Antibody mutations at a strand-and-loop surface of MinC

The binder covered a patch of strands and neighbouring loops on a MinC C-terminal domain-containing protein from Alphaproteobacteria. The strands offered hydrophobic and aromatic side chains flanked by charges, while the loops exposed glycine backbone and acidic groups.

Target sequence: MPGAAPHVEPHAHADANTLLIDQPVRSGQSVVFERGDITILGSVASGAEVMAGGSVHVYGTLRGRAIAGLAGNANARIFCSKLQAELLSIDGVYQTADDMPARILGKPVQAWLENDQMKISVLE

Starting antibody Fv: VH: QVQLVQSGSEVKKPGASVKVSCKASGYTVSSSRISWVRQAPGQGLEWMGWIKYDSGRKKYGNNLQGRVTVTTDTSTATAYMEVRSLTSDDTAVYYCARQGYPLSDDYLDVWGQGTLVTVSS VL: DVVMTQSPLSLPVTLGQPASISCRSSQSLPNSYLDRNINWFQQRPGQSPRRLIYKLSERSSGVPDRFSGSGSGTTFTLKISRVEAEDVGIYYCMQSLNNLPTFGQGTKVEIK

Modelled complex:
């Protein structure tokens, strides 16, 4: 399909609006998918970066940077199984590690925007 | 060609209000923001606020919040900025600028020609 | 409330020579993603501001390659490799973290 995602390596699967990475993203690596969501089945290392036009889903420990809503989508969310991130960003609204309260660190979380402010809650 | 055209210069007395318009052409405004920036004579640029056309969501700079109101009319591709309770410190050239999404190619890339507002007794 | 502090505030230059303007942020931009929120603007006499550099180092369309931006952390630089007469004006750095733009004070570039 002309509008479908390009063919990807065996450890990644993409279609028009979704990129699936079934292994960890390692330090120094940058995964970018401006057309839609990224799902990582694994951890995102410190110094690694995941940038999505839509939402970012990390089924693992998020240590590096997650950037959602890259194309101006303020409704995008970031999910991770264990939050240890250097940076979360949704539609240009950032929160760095220094600004994250201790009660959410190491926990499964979701992040989203309300009134252009990032909210982070623990997933139960 | 992307263009922002502002309303003309205004002279106001202290205590009055001023409303400046900014008409966009050459692009689809619905998902975009307009920022307002002012420049007092001989001074630097001061960001005042932005508004998104499609949602009406807005954010203001710290120094003017409460006296500034920004609005849009998506059907005419026009943004408006109003400053109430004017003082002589509000004398400035007021600019509108296109503000796309963060880190986009169109983030504060196109500016209007400016509108001089003079506040004097 | 990120404050951007420019240096120098006045920069007399000689045509054909390099020029450099520094901008310091009050808040560290501690990684290569956040420092992409640094932008540079030129305002020629009597004109509206014109964006020169965005995303730290990307030139806007139509901006000559003699302009370049760089930096990290708290310190950022605009360089003009060979100043031309048309480069006279005031230059502003700007940061856009959290969609809250703040500008430096401006640097006036004049030909000696």

Structures were modelled, and every effect on binding came from a calculation on the interface rather than an experiment. Numbering runs sequentially along each chain. Each variant was made from, and compared with, the best design so far, called the parent sequence.

The first variant was heavy p.Leu103Gly / light p.Asn31Gln. Heavy Leu103, in CDR-H3, had no steady target contact, and light Asn31, in CDR-L1, rested against target Arg65. Predicted affinity was higher, and this became the parent sequence. Neither new residue held a contact, but light Leu29 now met target Tyr94, light Pro30 met target Arg65, and light Tyr33 hydrogen-bonded to target Ser89. Heavy Pro102 left target Asp91 and light Leu34 left target Tyr94. The gain may have come from CDR-L1 settling differently, though neither mutation was tested alone.

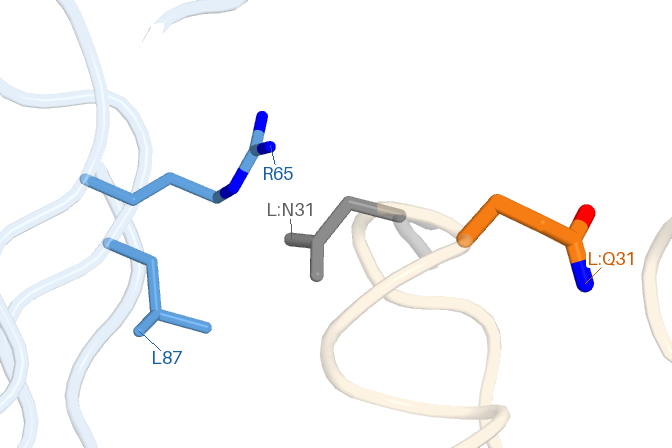
Light p.Asn31Gln near target Arg65 and Leu87, with the old side chain gray, the new one orange and target residues blue. In every panel, a dashed line is a polar contact in that particular model; some don't hold up in repeat predictions, and the text doesn't count them.

Next came heavy p.Arg57His / light p.Pro30Met. Heavy Arg57, in CDR-H2, formed salt bridges with target Asp91 and Asp116, while light Pro30 lay against target Arg65 and Leu87. The variant was predicted to bind much more weakly. The histidine only grazed target Asp116, and the methionine kept only target Arg65. A shorter, mostly neutral histidine replaces arginine poorly beside acids, and losing proline may also have loosened CDR-L1.

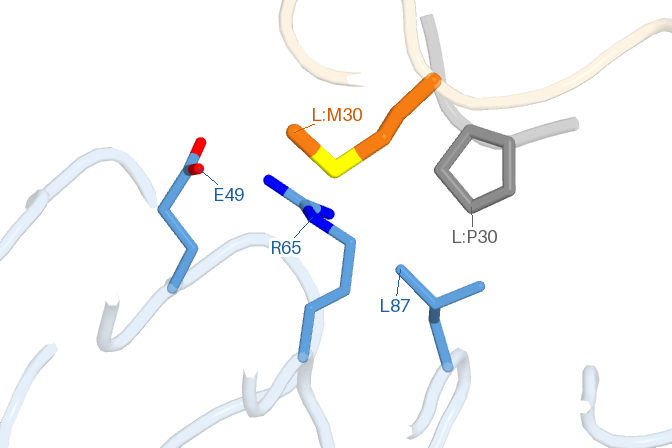
Light p.Pro30Met with target Glu49, Arg65 and Leu87.

In light p.Tyr33Phe / p.Asn37Leu, both mutations fell in CDR-L1. Light Tyr33 lay across target Ile67, Leu87, Ser89 and Tyr94 and hydrogen-bonded to that serine; light Asn37 made no lasting contact. Computed binding went down sharply, and no reliable pose emerged. Loss of the hydroxyl or disturbance of the loop's base could have been responsible.

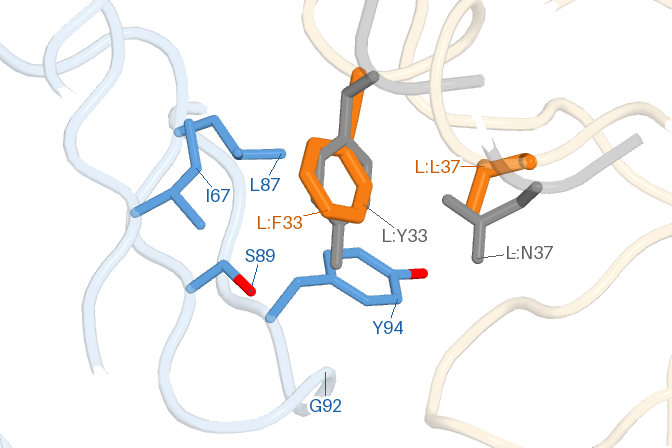
Light p.Tyr33Phe / p.Asn37Leu with target Ile67, Leu87, Ser89, Gly92 and Tyr94.

Light p.Pro30Leu / p.Tyr33Val replaced the proline on target Arg65 and Leu87 together with the tyrosine spanning the strands. Predicted affinity was far lower, and the antibody could not be placed with confidence. Both replacements were hydrophobic, but leucine lacks proline's backbone constraint and valine lacks tyrosine's reach and hydroxyl, so hydrophobicity alone was probably not enough.

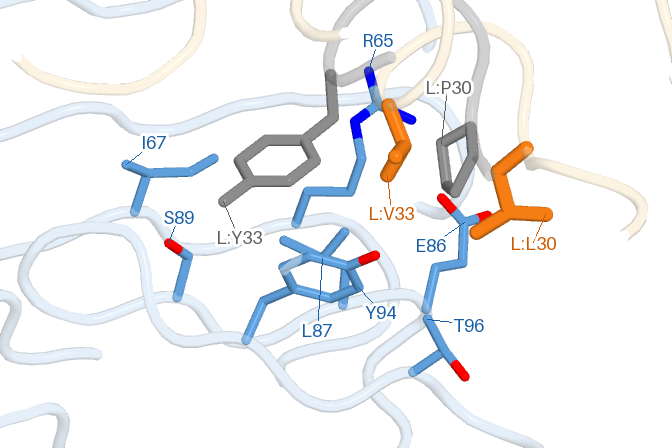
Light p.Pro30Leu / p.Tyr33Val with target residues including Arg65, Ile67, Leu87, Ser89 and Tyr94.

Heavy p.Ser31Asn / light p.Asn98Gln followed. Heavy Ser31, in CDR-H1, had no stable contact. Light Asn98, in CDR-L3, paired backbone to backbone with target Gly92, hydrogen-bonded to the backbone of target Tyr94 and leaned on that residue. This variant was predicted to bind better, and both mutations were carried into the new parent sequence. The glutamine preserved those interactions, while heavy Asn31 remained out of contact. Heavy Lys52 gained a salt bridge to target Asp91, and heavy Lys59 left target Asp116. The longer amide may have fitted more comfortably, but the contacts did not identify which mutation mattered.

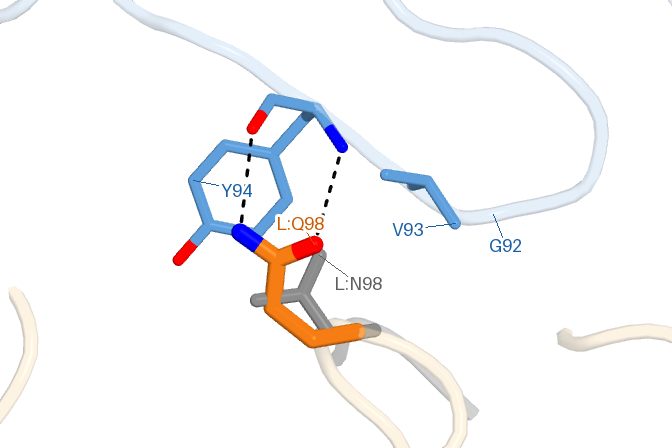
Light p.Asn98Gln with target Gly92, Val93 and Tyr94.

Light p.Gln31Asn / p.Tyr33Phe restored the original residue at light position 31, where glutamine had no steady contact, and altered the tyrosine, now hydrogen-bonded to both target Ser89 and the Gly92 backbone. The pair was expected to hurt binding. Phenylalanine stayed on target Ile67, Leu87 and Ser89 but lost the hydrogen bonds and target Tyr94. The asparagine brushed target Arg65 and Leu87, and light Pro30 came off that leucine. The ring evidently could pack without the hydroxyl, but was probably less well anchored.

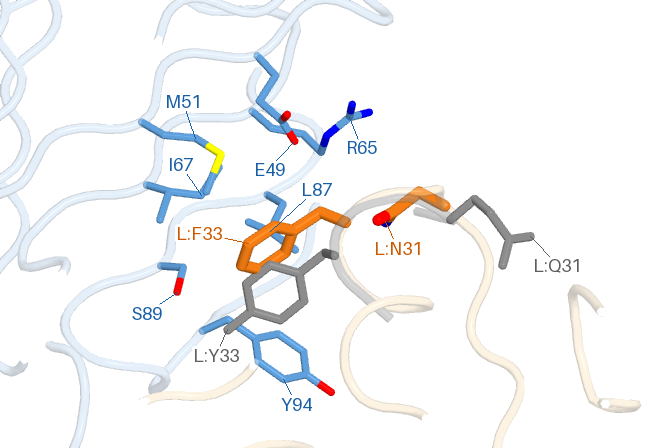
Light p.Gln31Asn / p.Tyr33Phe with target residues including Arg65, Ile67, Leu87, Ser89 and Tyr94.

Heavy p.Pro102Ser / light p.Tyr33Phe combined the same hydroxyl removal with a change to the CDR-H3 proline that sat on target Gly92. Predicted affinity was much lower. The serine scarcely reached that glycine, and phenylalanine kept the tyrosine's packing without its hydrogen bonds. Light Gln98 also lost its bond to the target Tyr94 backbone, and heavy Arg57 replaced heavy Lys52 at target Asp91. The mutations may together have weakened the hold around target Gly92.

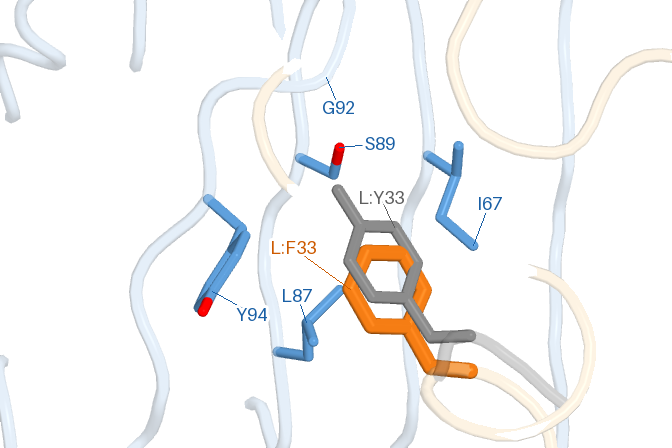
Light p.Tyr33Phe with target Ile67, Leu87, Ser89, Gly92 and Tyr94.

With heavy p.Thr28Asn / light p.Gln31Asn, neither original residue, in CDR-H1 and CDR-L1 respectively, touched the target consistently. The variant was predicted to bind worse. The asparagines made no steady contacts either, yet light Pro30 lost target Leu87, heavy Pro102 lost target Gly92, and heavy Lys52 lost its salt bridge. The effect seemed indirect, perhaps through loop shape.

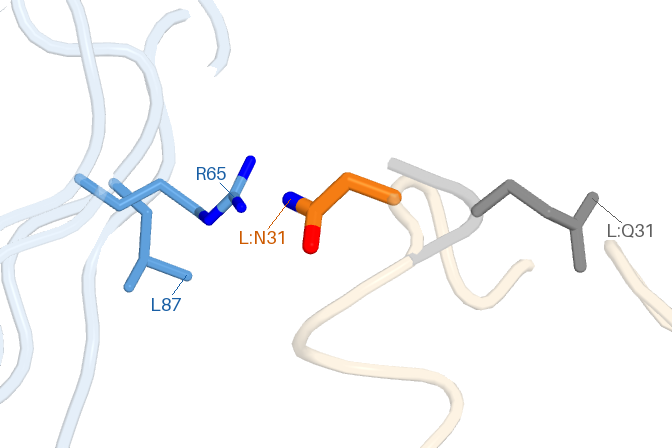
Light p.Gln31Asn near target Arg65 and Leu87, with the old binder laid onto the new pose.

Heavy p.Pro102Ser / light p.Gln31Asn paired the proline on target Gly92 with the noncontacting glutamine. Computed binding went down a long way. Serine made only glancing contact with the glycine, asparagine held none, and light Pro30 again slipped off target Leu87. That slip accompanied every return to light Asn31, suggesting that glutamine helped position its neighbour.

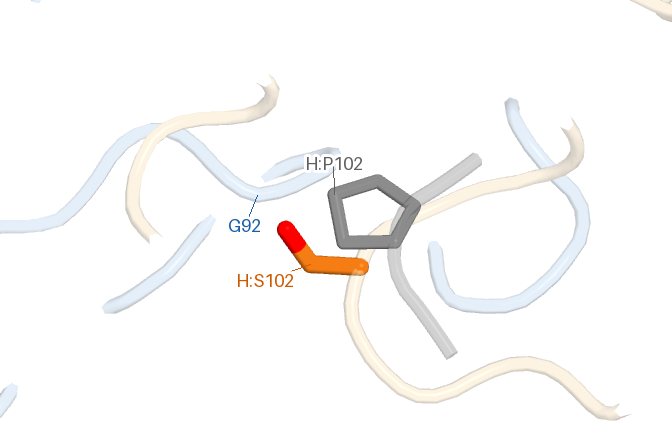
Heavy p.Pro102Ser beside target Gly92.

Heavy p.Ser30Thr / p.Pro102Ser changed the same proline alongside a CDR-H1 serine with no regular contact. The antibody was predicted to bind far worse. Threonine stayed out of contact, and the new serine hardly met target Gly92. Heavy Tyr101 and light Ser32 gained hydrogen bonds to target Glu34 and Arg65 respectively, but packing on target Gly72 and Arg65 and the heavy Lys52 salt bridge were lost. Large predicted losses with different partners implicated the proline mutation, plausibly because the ring braced CDR-H3.

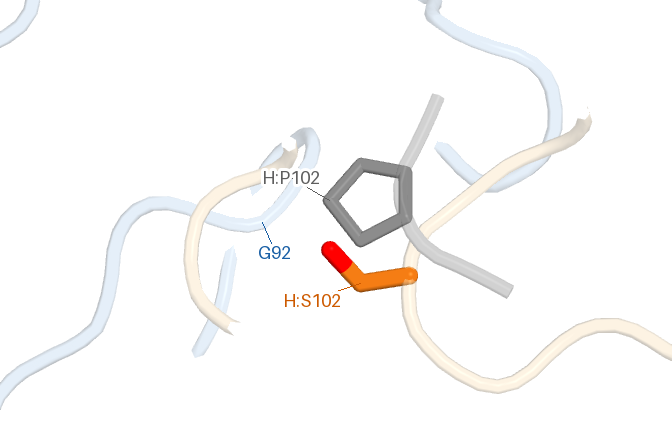
Heavy p.Pro102Ser next to target Gly92.

Heavy p.Gln99Met / light p.Tyr33Phe altered a CDR-H3 glutamine without steady contacts and the tyrosine bonded to target Ser89 and Gly92. Predicted affinity was lower. The pose shifted, leaving phenylalanine on target Leu87 alone and methionine without a contact. Heavy Arg33 and Lys52 gave up their salt bridges to target Asp91 and met target Ala71 instead. The hydroxyl may have helped fix the orientation, although the methionine could also have moved it.

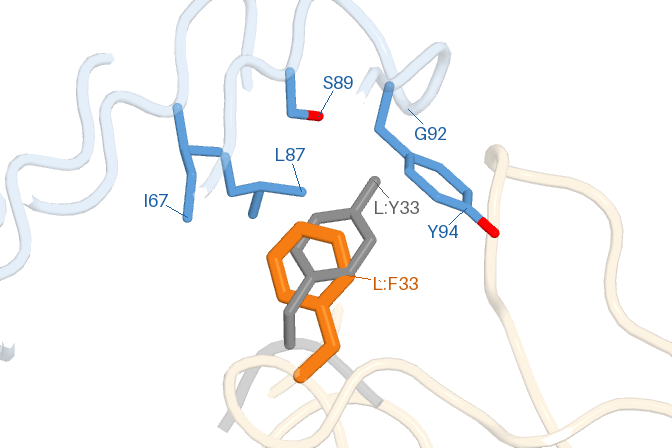
Light p.Tyr33Phe with target Ile67, Leu87, Ser89, Gly92 and Tyr94.

Heavy p.Lys52Gln / p.Tyr101Glu replaced the CDR-H2 lysine bridging to target Asp91 and the CDR-H3 tyrosine covering target Leu70, Ala71 and Gly72. Predicted affinity was essentially unchanged, and the parent sequence was retained. Neither new residue held a contact, and heavy Pro102 left target Gly92. However, heavy Arg57 took up the salt bridge, heavy Asp105 met target Leu70, and heavy Lys59 reached target Asp116, so neighbours seemed to compensate. This also suggested that the proline mattered more for loop shape than for its contact.

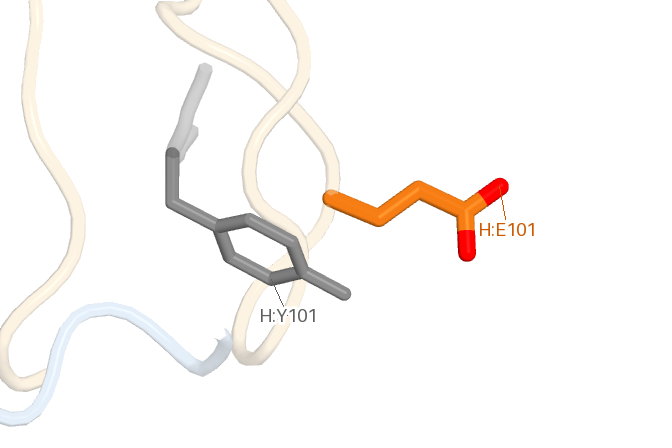
Heavy p.Tyr101Glu, with the old binder laid onto the new pose and no target residue close enough to draw.

Heavy p.Tyr101Arg / light p.Tyr33Ser exchanged the tyrosine on the target's Leu70 to Gly72 loop and the one on its strands. This was expected to hurt binding badly, and no dependable pose was found. Since heavy Tyr101 had just appeared replaceable, losing the light-chain ring was the likelier cause, though arginine may have brought its own penalty.

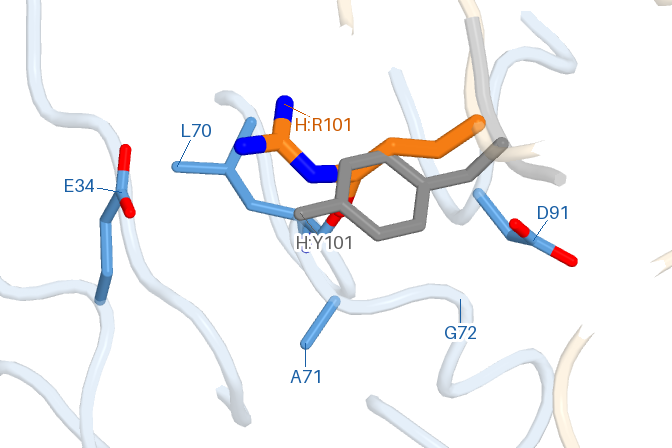
Heavy p.Tyr101Arg with target Glu34, Leu70, Ala71, Gly72 and Asp91.

In light p.Ser32Glu / p.Gln98Phe, the original serine hydrogen-bonded to target Glu49, and the glutamine bonded to the backbone of target Gly92 and Tyr94. Computed binding went down steeply, with no trustworthy pose. Glutamate would probably have repelled target Glu49, while phenylalanine would have put a bulky ring where an amide had fitted.

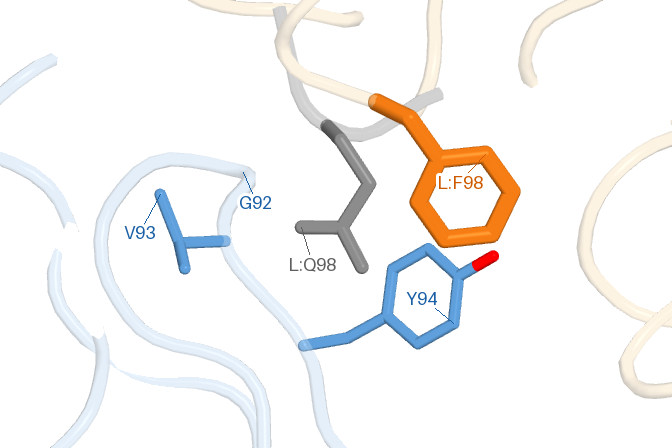
Light p.Gln98Phe with target Gly92, Val93 and Tyr94, the variant laid onto the earlier design's pose.

The best design overall was the fifth variant, carrying heavy p.Ser31Asn / p.Leu103Gly and light p.Asn31Gln / p.Asn98Gln. It was predicted to bind much more tightly than the start, with moderate confidence in the modelled interface.

Final sequence: VH: QVQLVQSGSEVKKPGASVKVSCKASGYTVSNSRISWVRQAPGQGLEWMGWIKYDSGRKKYGNNLQGRVTVTTDTSTATAYMEVRSLTSDDTAVYYCARQGYPGSDDYLDVWGQGTLVTVSS VL: DVVMTQSPLSLPVTLGQPASISCRSSQSLPQSYLDRNINWFQQRPGQSPRRLIYKLSERSSGVPDRFSGSGSGTTFTLKISRVEAEDVGIYYCMQSLQNLPTFGQGTKVEIK

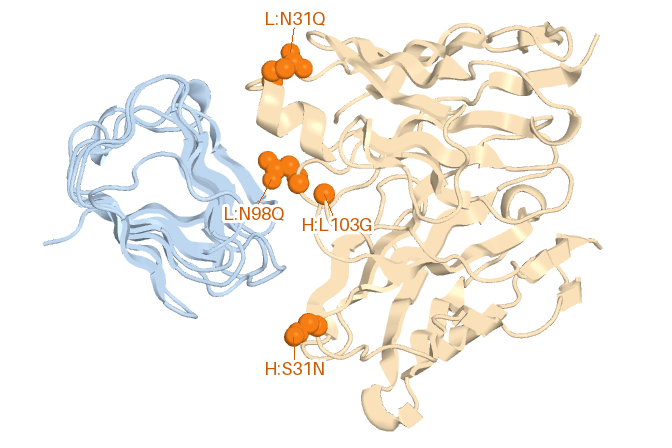
The final complex, with the target pale blue, the binder pale orange and side chains differing from the start as orange spheres.

Although mutations always came in pairs, the predictions consistently favored tyrosine at light 33, with its ring on target Ile67, Leu87 and Tyr94 and its hydroxyl available to target Ser89 and Gly92. They favored prolines at light 30 and heavy 102, glutamine at light 31, and an amide, preferably glutamine, at light 98 along the target's Gly92 to Tyr94 backbone. Target Asp91 suited nearby basic side chains such as heavy Arg33, Lys52 and Arg57, although the lysine and heavy Tyr101 could be replaced together. The predictions argued against removing the light Tyr33 ring or hydroxyl or replacing either proline and, less conclusively, against an acid facing target Glu49 or an aromatic at light 98.